# Nanobody substitutions at the surface of an HPt domain-containing protein

The target was an HPt domain-containing protein from Pseudomonadota.

Target sequence: METKPSTVPMDLPALREMLGGSDDLVGIILGKFRPEIEADISQLQVLVETDDIDAEAVRSLAHRLKGSCSNTKTLPMAEIAQALQFSMAGGDLVTAKPLVEALVTERARLEEYLSQQGY

Starting nanobody, numbered sequentially along the chain: EVQLVESGGGLVQPGGSLRLSCAASGFTYFSIAAIHWVRRAPGKGEELVARINLLLGITYYADSVKGRFTISADISKNTAYLQMNSLRVEDTAVYYCARSYGFSPGPPGLSPIEHWGQGTLVTVSS

Every structure and every effect on binding described here was computed by a predictive model, and none was measured.

## CDR1 and CDR3 along the target's helices

The first variant changed the nanobody's serine 31 to glutamate in CDR1 and tyrosine 101 to phenylalanine in CDR3. It was predicted to bind worse than the starting design. Ser31 had grazed the target's Met1 and Glu2, while Tyr101 had rested on its helical Ala83 and Phe86. The variant could not be placed reliably, and although an acid near Glu2 might be repelled, the loss could not be assigned to either substitution.

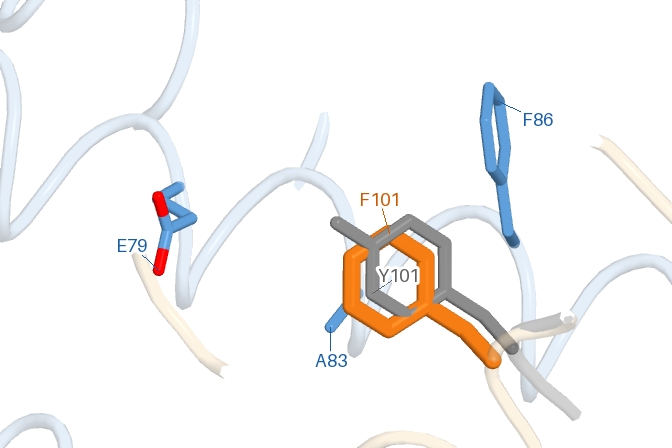
Tyrosine 101 to phenylalanine, overlaid on the earlier pose, with the old side chain in gray, the new one in orange and target Glu79, Ala83 and Phe86 in blue. Each close-up shows one of several predicted models, with close polar atoms joined by dashes; the description keeps to bonds found in a majority of the models.

Changing tyrosine 29 to arginine and phenylalanine 103 to valine weakened the modelled interaction. In CDR1, Tyr29 had lain against target Thr3, Pro5, Pro76, Glu79, Ile80 and Glu106, with a backbone hydrogen bond to Glu79 and a further hydrogen bond to Glu106. In CDR3, Phe103 had made a backbone hydrogen bond to target Asp92. No trustworthy pose emerged, but arginine seemed a poor substitute for a ring among prolines and an isoleucine.

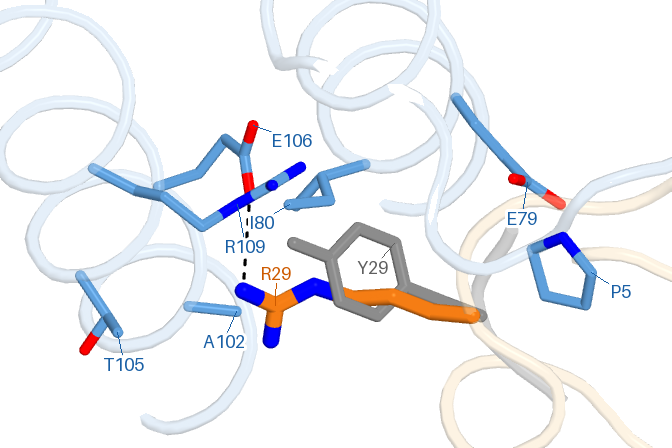
Tyrosine 29 to arginine, with target residues including Pro5, Glu79, Ile80, Glu106 and Arg109.

Tyrosine 29 to valine, paired with glycine 102 to tyrosine, also lowered predicted binding. Gly102 of CDR3 had formed a backbone hydrogen bond with target Ser87. With the new pose uncertain, the cause could have been a shorter residue 29, a bulkier residue 102, or both.

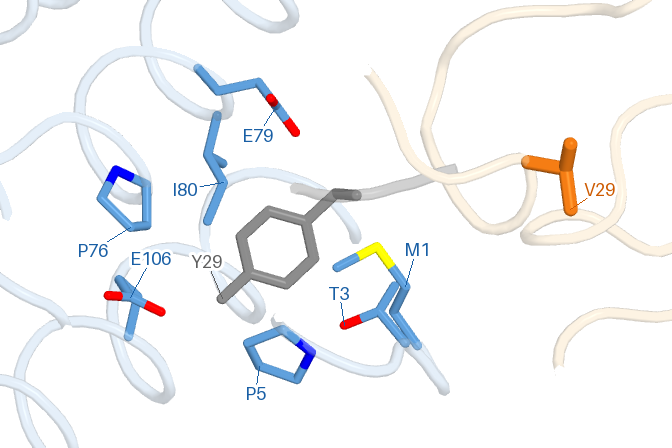
Tyrosine 29 to valine, overlaid on the earlier pose, with target residues including Pro76, Glu79, Ile80 and Glu106.

## The CDR2 patch and the CDR1 site near target Ile80

Leucine 55 to isoleucine, in CDR2, left the modelled interaction essentially unchanged and was not kept. Both isomers sat against the target's helical Thr95, Pro98 and Leu99, although the nanobody's Tyr29 lost its packing against target Glu79. This largely nonpolar patch apparently accepted either branching pattern.

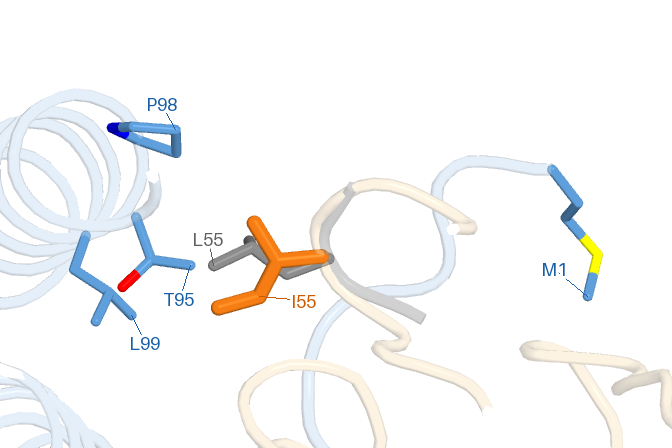
Leucine 55 to isoleucine, with target Met1, Thr95, Pro98 and Leu99.

With tyrosine 29 to histidine as its only substitution, the nanobody was predicted to bind worse, so the starting design remained the current lead. The model found no dependable placement. Histidine is aromatic but shorter and more polar, and it probably could not both cover target Pro76 and Ile80 and reach Glu106 as tyrosine had.

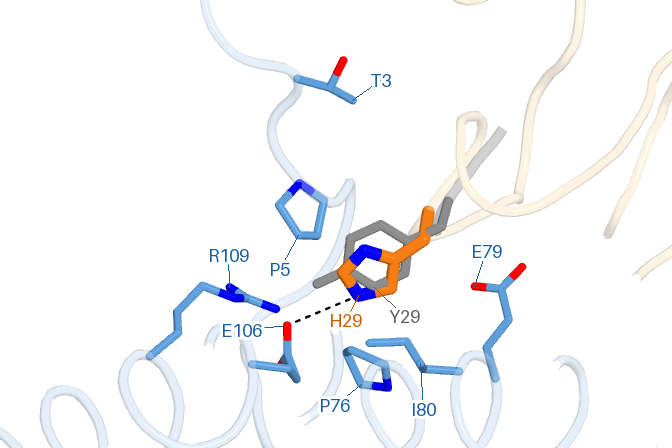
Tyrosine 29 to histidine, with target residues including Pro76, Glu79, Ile80 and Glu106.

## CDR3 near target Ser87 and Asp92

The next variant combined phenylalanine 103 to valine with serine 104 to alanine. The modelled interaction got stronger, and this became the current lead. Val103 preserved the backbone hydrogen bond to Asp92, in a target loop, and Ala104 brushed the same residue, whereas serine had made no consistent contact. A backbone bond needs no aromatic ring, and smaller side chains may have let CDR3 settle more easily, but neither substitution was tested alone.

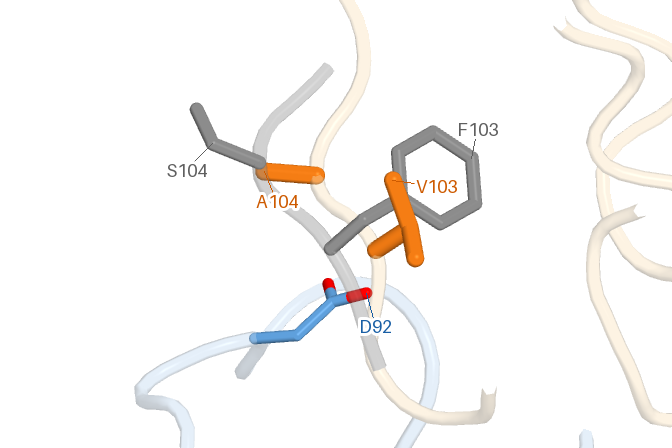
Phenylalanine 103 to valine and serine 104 to alanine, with target Asp92.

On that background, serine 31 to lysine with glycine 102 to aspartate made predicted binding far worse. Ser31 had been in light contact with target Glu2, and Gly102 had bonded to target Ser87. The variant had no reliable pose. Aspartate may have brought an unwelcome charge near target Asp92 or restricted the loop, though the lysine could also have contributed.

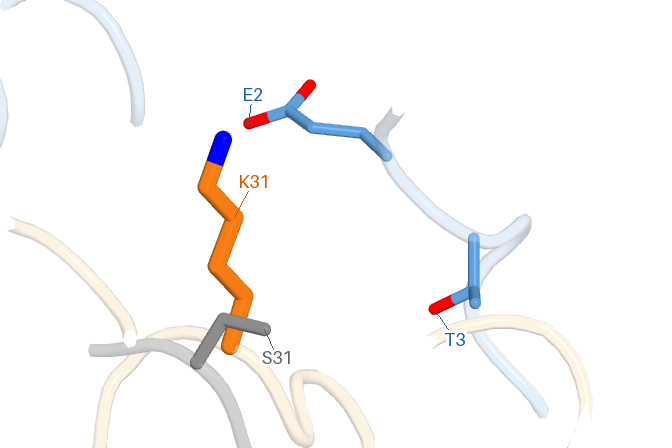
Serine 31 to lysine, with target Glu2 and Thr3.

Glycine 102 to tyrosine together with glutamate 114 to leucine gave a weaker modelled interaction than the current lead. Glu114, toward the end of CDR3, had leaned on target Phe86. The new contacts could not be trusted, but both variants carrying Tyr102 had now lost ground, consistent with a need for a small or flexible residue there.

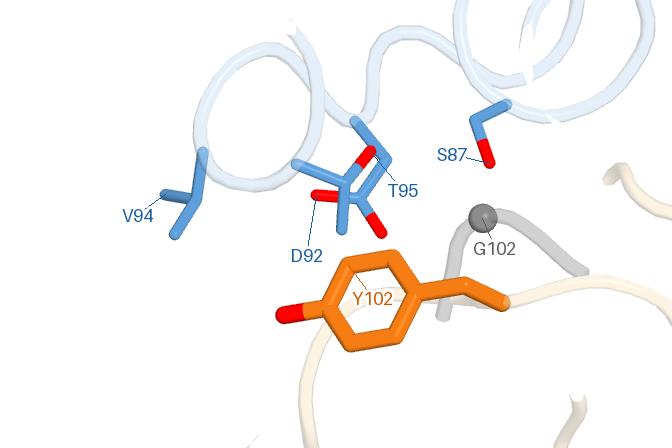
Glycine 102 to tyrosine, with target Ser87, Asp92, Val94 and Thr95.

Glycine 102 to proline, on its own, was predicted to bind worse. The backbone bond to target Ser87 gave way to glancing contacts with Asp92 and Thr95. The nanobody's Tyr101 gained a hydrogen bond to target Gln82, but its Ile32, in CDR1, came away from target Glu79, Ala83 and Leu99. Glycine can adopt backbone angles that proline cannot, and the loop may have depended on that freedom.

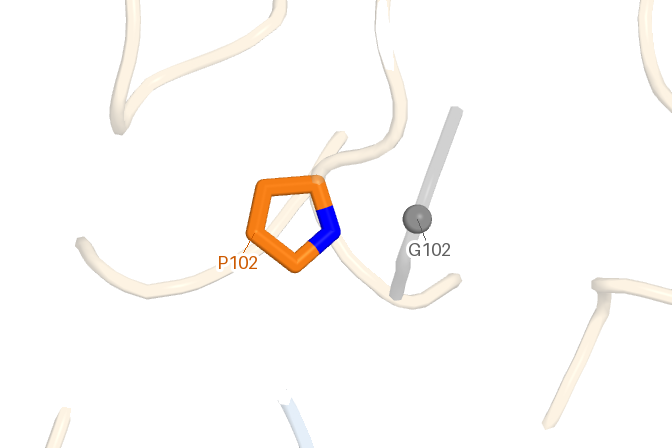
Glycine 102 to proline, with the earlier nanobody overlaid on the new pose and no target residue near enough to draw.

## The base of CDR3

When the substitution was arginine 99 to aspartate, the modelled interaction became much weaker. The nanobody's Arg99 had only skimmed target Glu79, yet the variant could not be placed with confidence. Repulsion between the new aspartate and Glu79 was one plausible cause, and a disturbed CDR3 conformation was another.

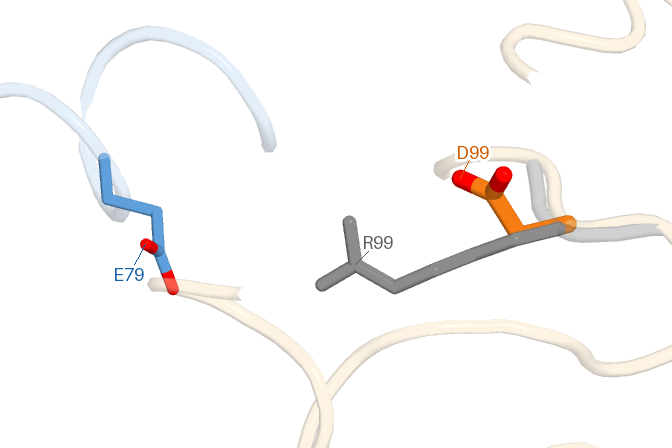
Arginine 99 to aspartate, overlaid on the earlier pose, with target Glu79.

Glutamate 114 to phenylalanine caused a large drop in predicted binding. Glutamate had lain against target Phe86, and although two aromatic rings can stack, no convincing pose appeared. A bulky, rigid, nonpolar side chain may have fitted poorly at the foot of the loop.

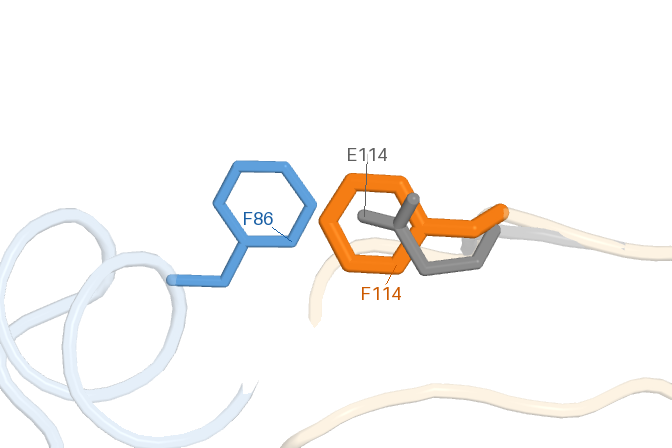
Glutamate 114 to phenylalanine, overlaid on the earlier pose, with target Phe86.

Glutamate 114 to glutamine strengthened the modelled interaction and joined Val103 and Ala104 in the current lead. Glutamine met target Phe86 just as glutamate had, so the contacts alone did not explain the gain. A neutral amide of nearly the same shape is probably less costly to shield from water beside an aromatic ring.

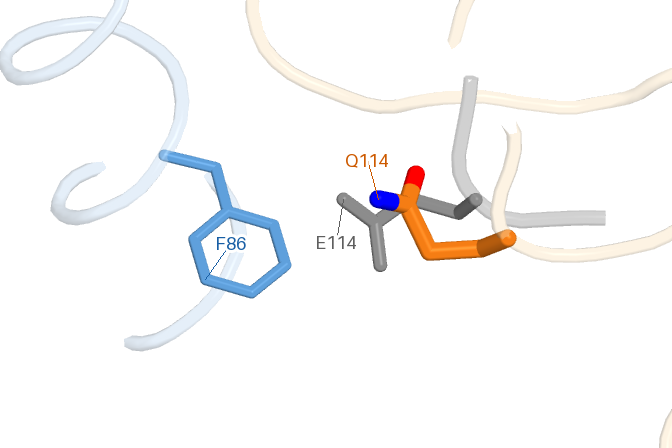
Glutamate 114 to glutamine, with target Phe86.

## The loops flanking the helix from target Leu75 to Ser87

With threonine 28 to tyrosine in CDR1, the nanobody was predicted to bind better, and the substitution was carried forward. Threonine had contacted target Pro5 and Pro76. Tyrosine spread across Thr7, Leu75, Pro76 and Glu79 and kept the backbone hydrogen bond to Glu79. Nearby, Tyr29 traded packing on target Glu79 for Thr3, and Ser31 left target Glu2. The gain likely came from the broad ring covering nonpolar surface at the start of the helix.

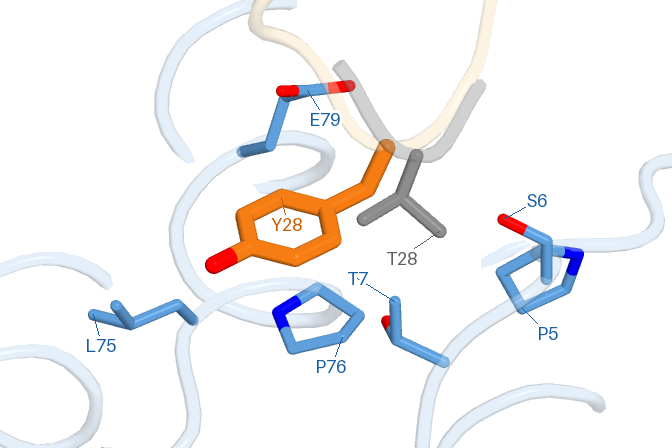
Threonine 28 to tyrosine, with target Pro5, Ser6, Thr7, Leu75, Pro76 and Glu79.

Glycine 102 to proline, made in this new lead, weakened the modelled interaction. This time the bond to target Ser87 survived, so its loss could not be the general explanation. Tyr101 again bonded to target Gln82 and Ala104 settled against target Asp92, but Val103 lost its backbone bond to Asp92 and Gln114 left target Phe86. Proline seemed to gain some contacts at the expense of others.

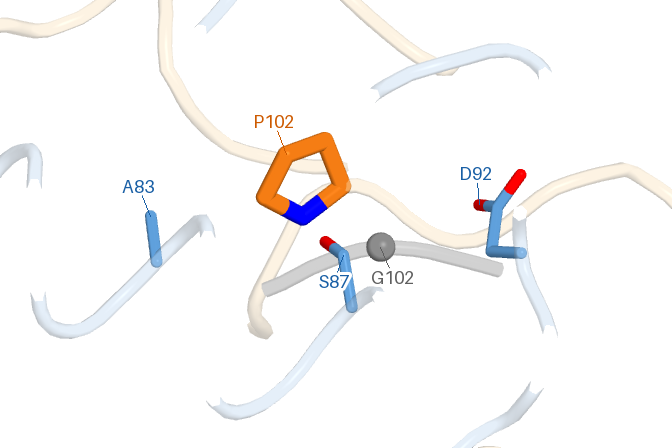
Glycine 102 to proline, with target Ala83, Ser87 and Asp92.

Tyrosine 29 to valine, now alone, was predicted to bind far worse. Tyrosine had covered target Thr3, Pro76 and Ile80 and hydrogen-bonded to Glu79 and Glu106, whereas valine merely grazed Glu2. The neighboring Tyr28 lost its hold on target Leu75 and Glu79, including the backbone bond, while the nanobody's Phe27 moved onto Thr7, Leu75 and Pro76. This suggested that Tyr29 had kept that stretch of CDR1 in register.

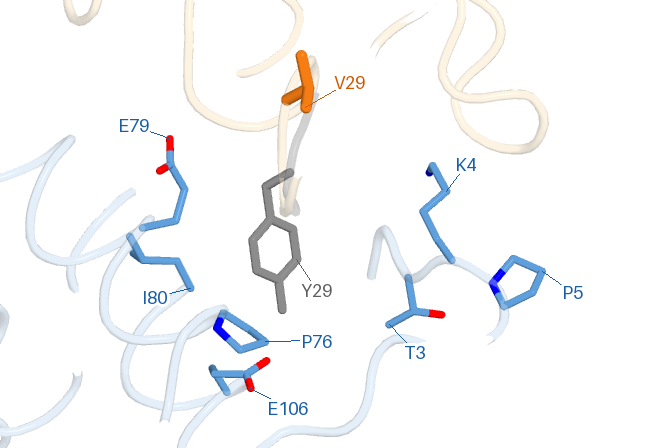
Tyrosine 29 to valine, with target residues including Thr3, Pro76, Glu79, Ile80 and Glu106.

Combining glycine 102 to proline with glutamine 114 to glutamate left the modelled interaction weaker than in the current lead. Pro102 kept the bond to target Ser87 and Tyr101 gained one to target Gln82, but the restored glutamate made no lasting contact with the target. Each residue had already fared worse separately, and the Gln82 bond was evidently not enough to rescue any proline variant.

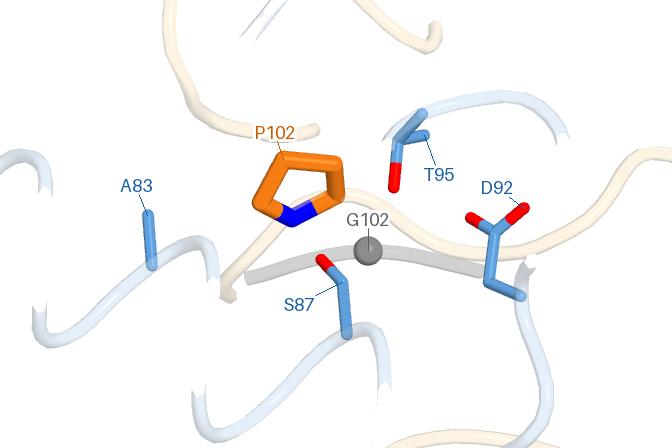
Glycine 102 to proline, with target Ala83, Ser87, Asp92 and Thr95.

## Loop positions behind the contact surface

Alanine 33 to serine in CDR1, with leucine 110 to isoleucine in CDR3, reduced predicted binding. Neither position consistently touched the target before or after. Even so, Tyr29 lost contact with target Thr3, and Gly102 lost its bond to target Ser87. One or both substitutions may have acted indirectly, by altering how the loops were supported.

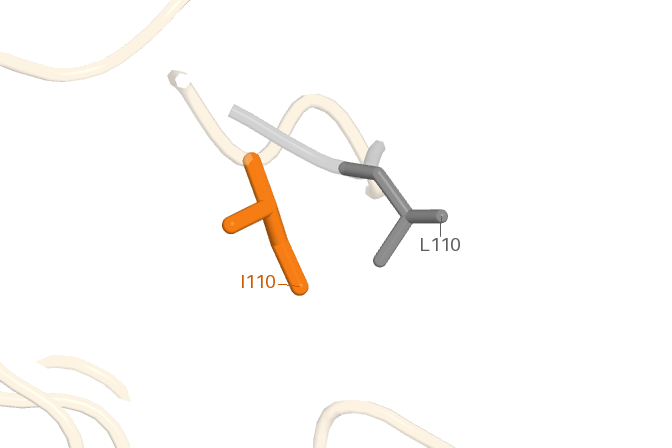
Leucine 110 to isoleucine, with no target residue near enough to draw.

Arginine 99 to tyrosine made no appreciable difference to the modelled interaction, and the current lead kept its arginine. Neither side chain engaged the target steadily in this background. A positive charge therefore seemed dispensable, and the earlier result more likely reflected the arrival of aspartate than the removal of arginine.

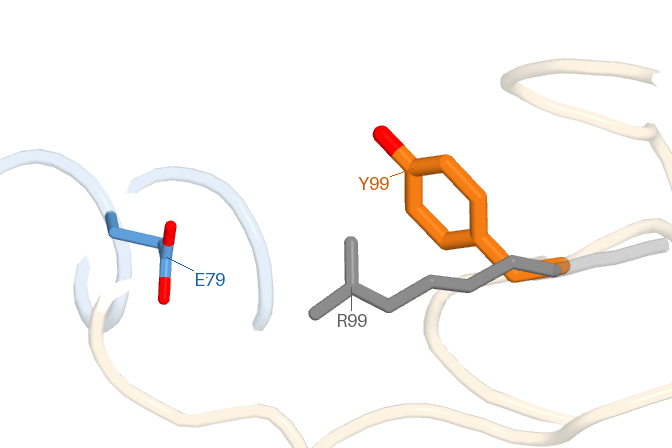
Arginine 99 to tyrosine, with target Glu79.

## The interface as a whole

The best design carried threonine 28 to tyrosine, phenylalanine 103 to valine, serine 104 to alanine and glutamate 114 to glutamine. It was predicted to bind far better than the starting nanobody, and its interface was modelled with confidence.

Final nanobody sequence: EVQLVESGGGLVQPGGSLRLSCAASGFYYFSIAAIHWVRRAPGKGEELVARINLLLGITYYADSVKGRFTISADISKNTAYLQMNSLRVEDTAVYYCARSYGVAPGPPGLSPIQHWGQGTLVTVSS

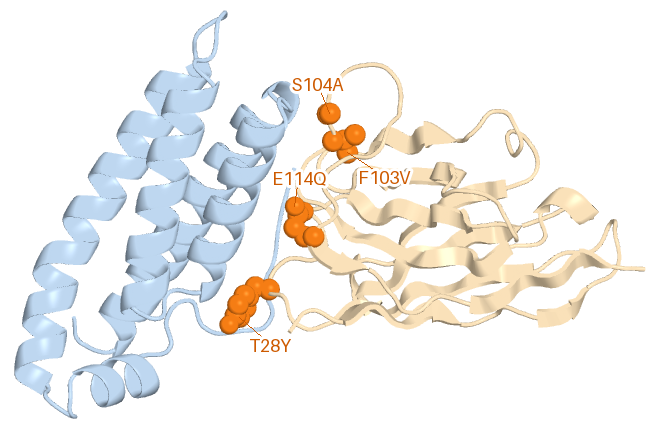
The final complex, with the target in pale blue, the nanobody in pale orange and the side chains that differ from the start as orange spheres.

In CDR1, the predictions favored adjacent tyrosines. Tyr28 covered target Leu75 and Pro76, Tyr29 lay over Pro76 and Ile80 and reached Glu106, and both made backbone bonds to Glu79. Aliphatic side chains continued the interface, with Ile32 on target Ile80, Ala83 and Leu99, Leu55 on target Pro98 and Leu99, and Leu56 on target Val94. Of these, only position 55 was varied, and isoleucine served about as well.

In CDR3, the favored design laid Tyr101 across target Gln82, Ala83 and Phe86, with neutral, polar Gln114 also against Phe86. Between them ran a stretch of compact residues: Gly102 and Val103 made backbone bonds to target Ser87 and Asp92, Ala104 followed, and Pro105 rested on target Gly91.

The predictions argued against replacing the nanobody's Tyr29 or Gly102, against aspartate at 99, and against phenylalanine or glutamate at 114. They also favored leaving the Ala33 and Leu110 pair alone, since even conservative substitutions away from the target could weaken the modelled interaction.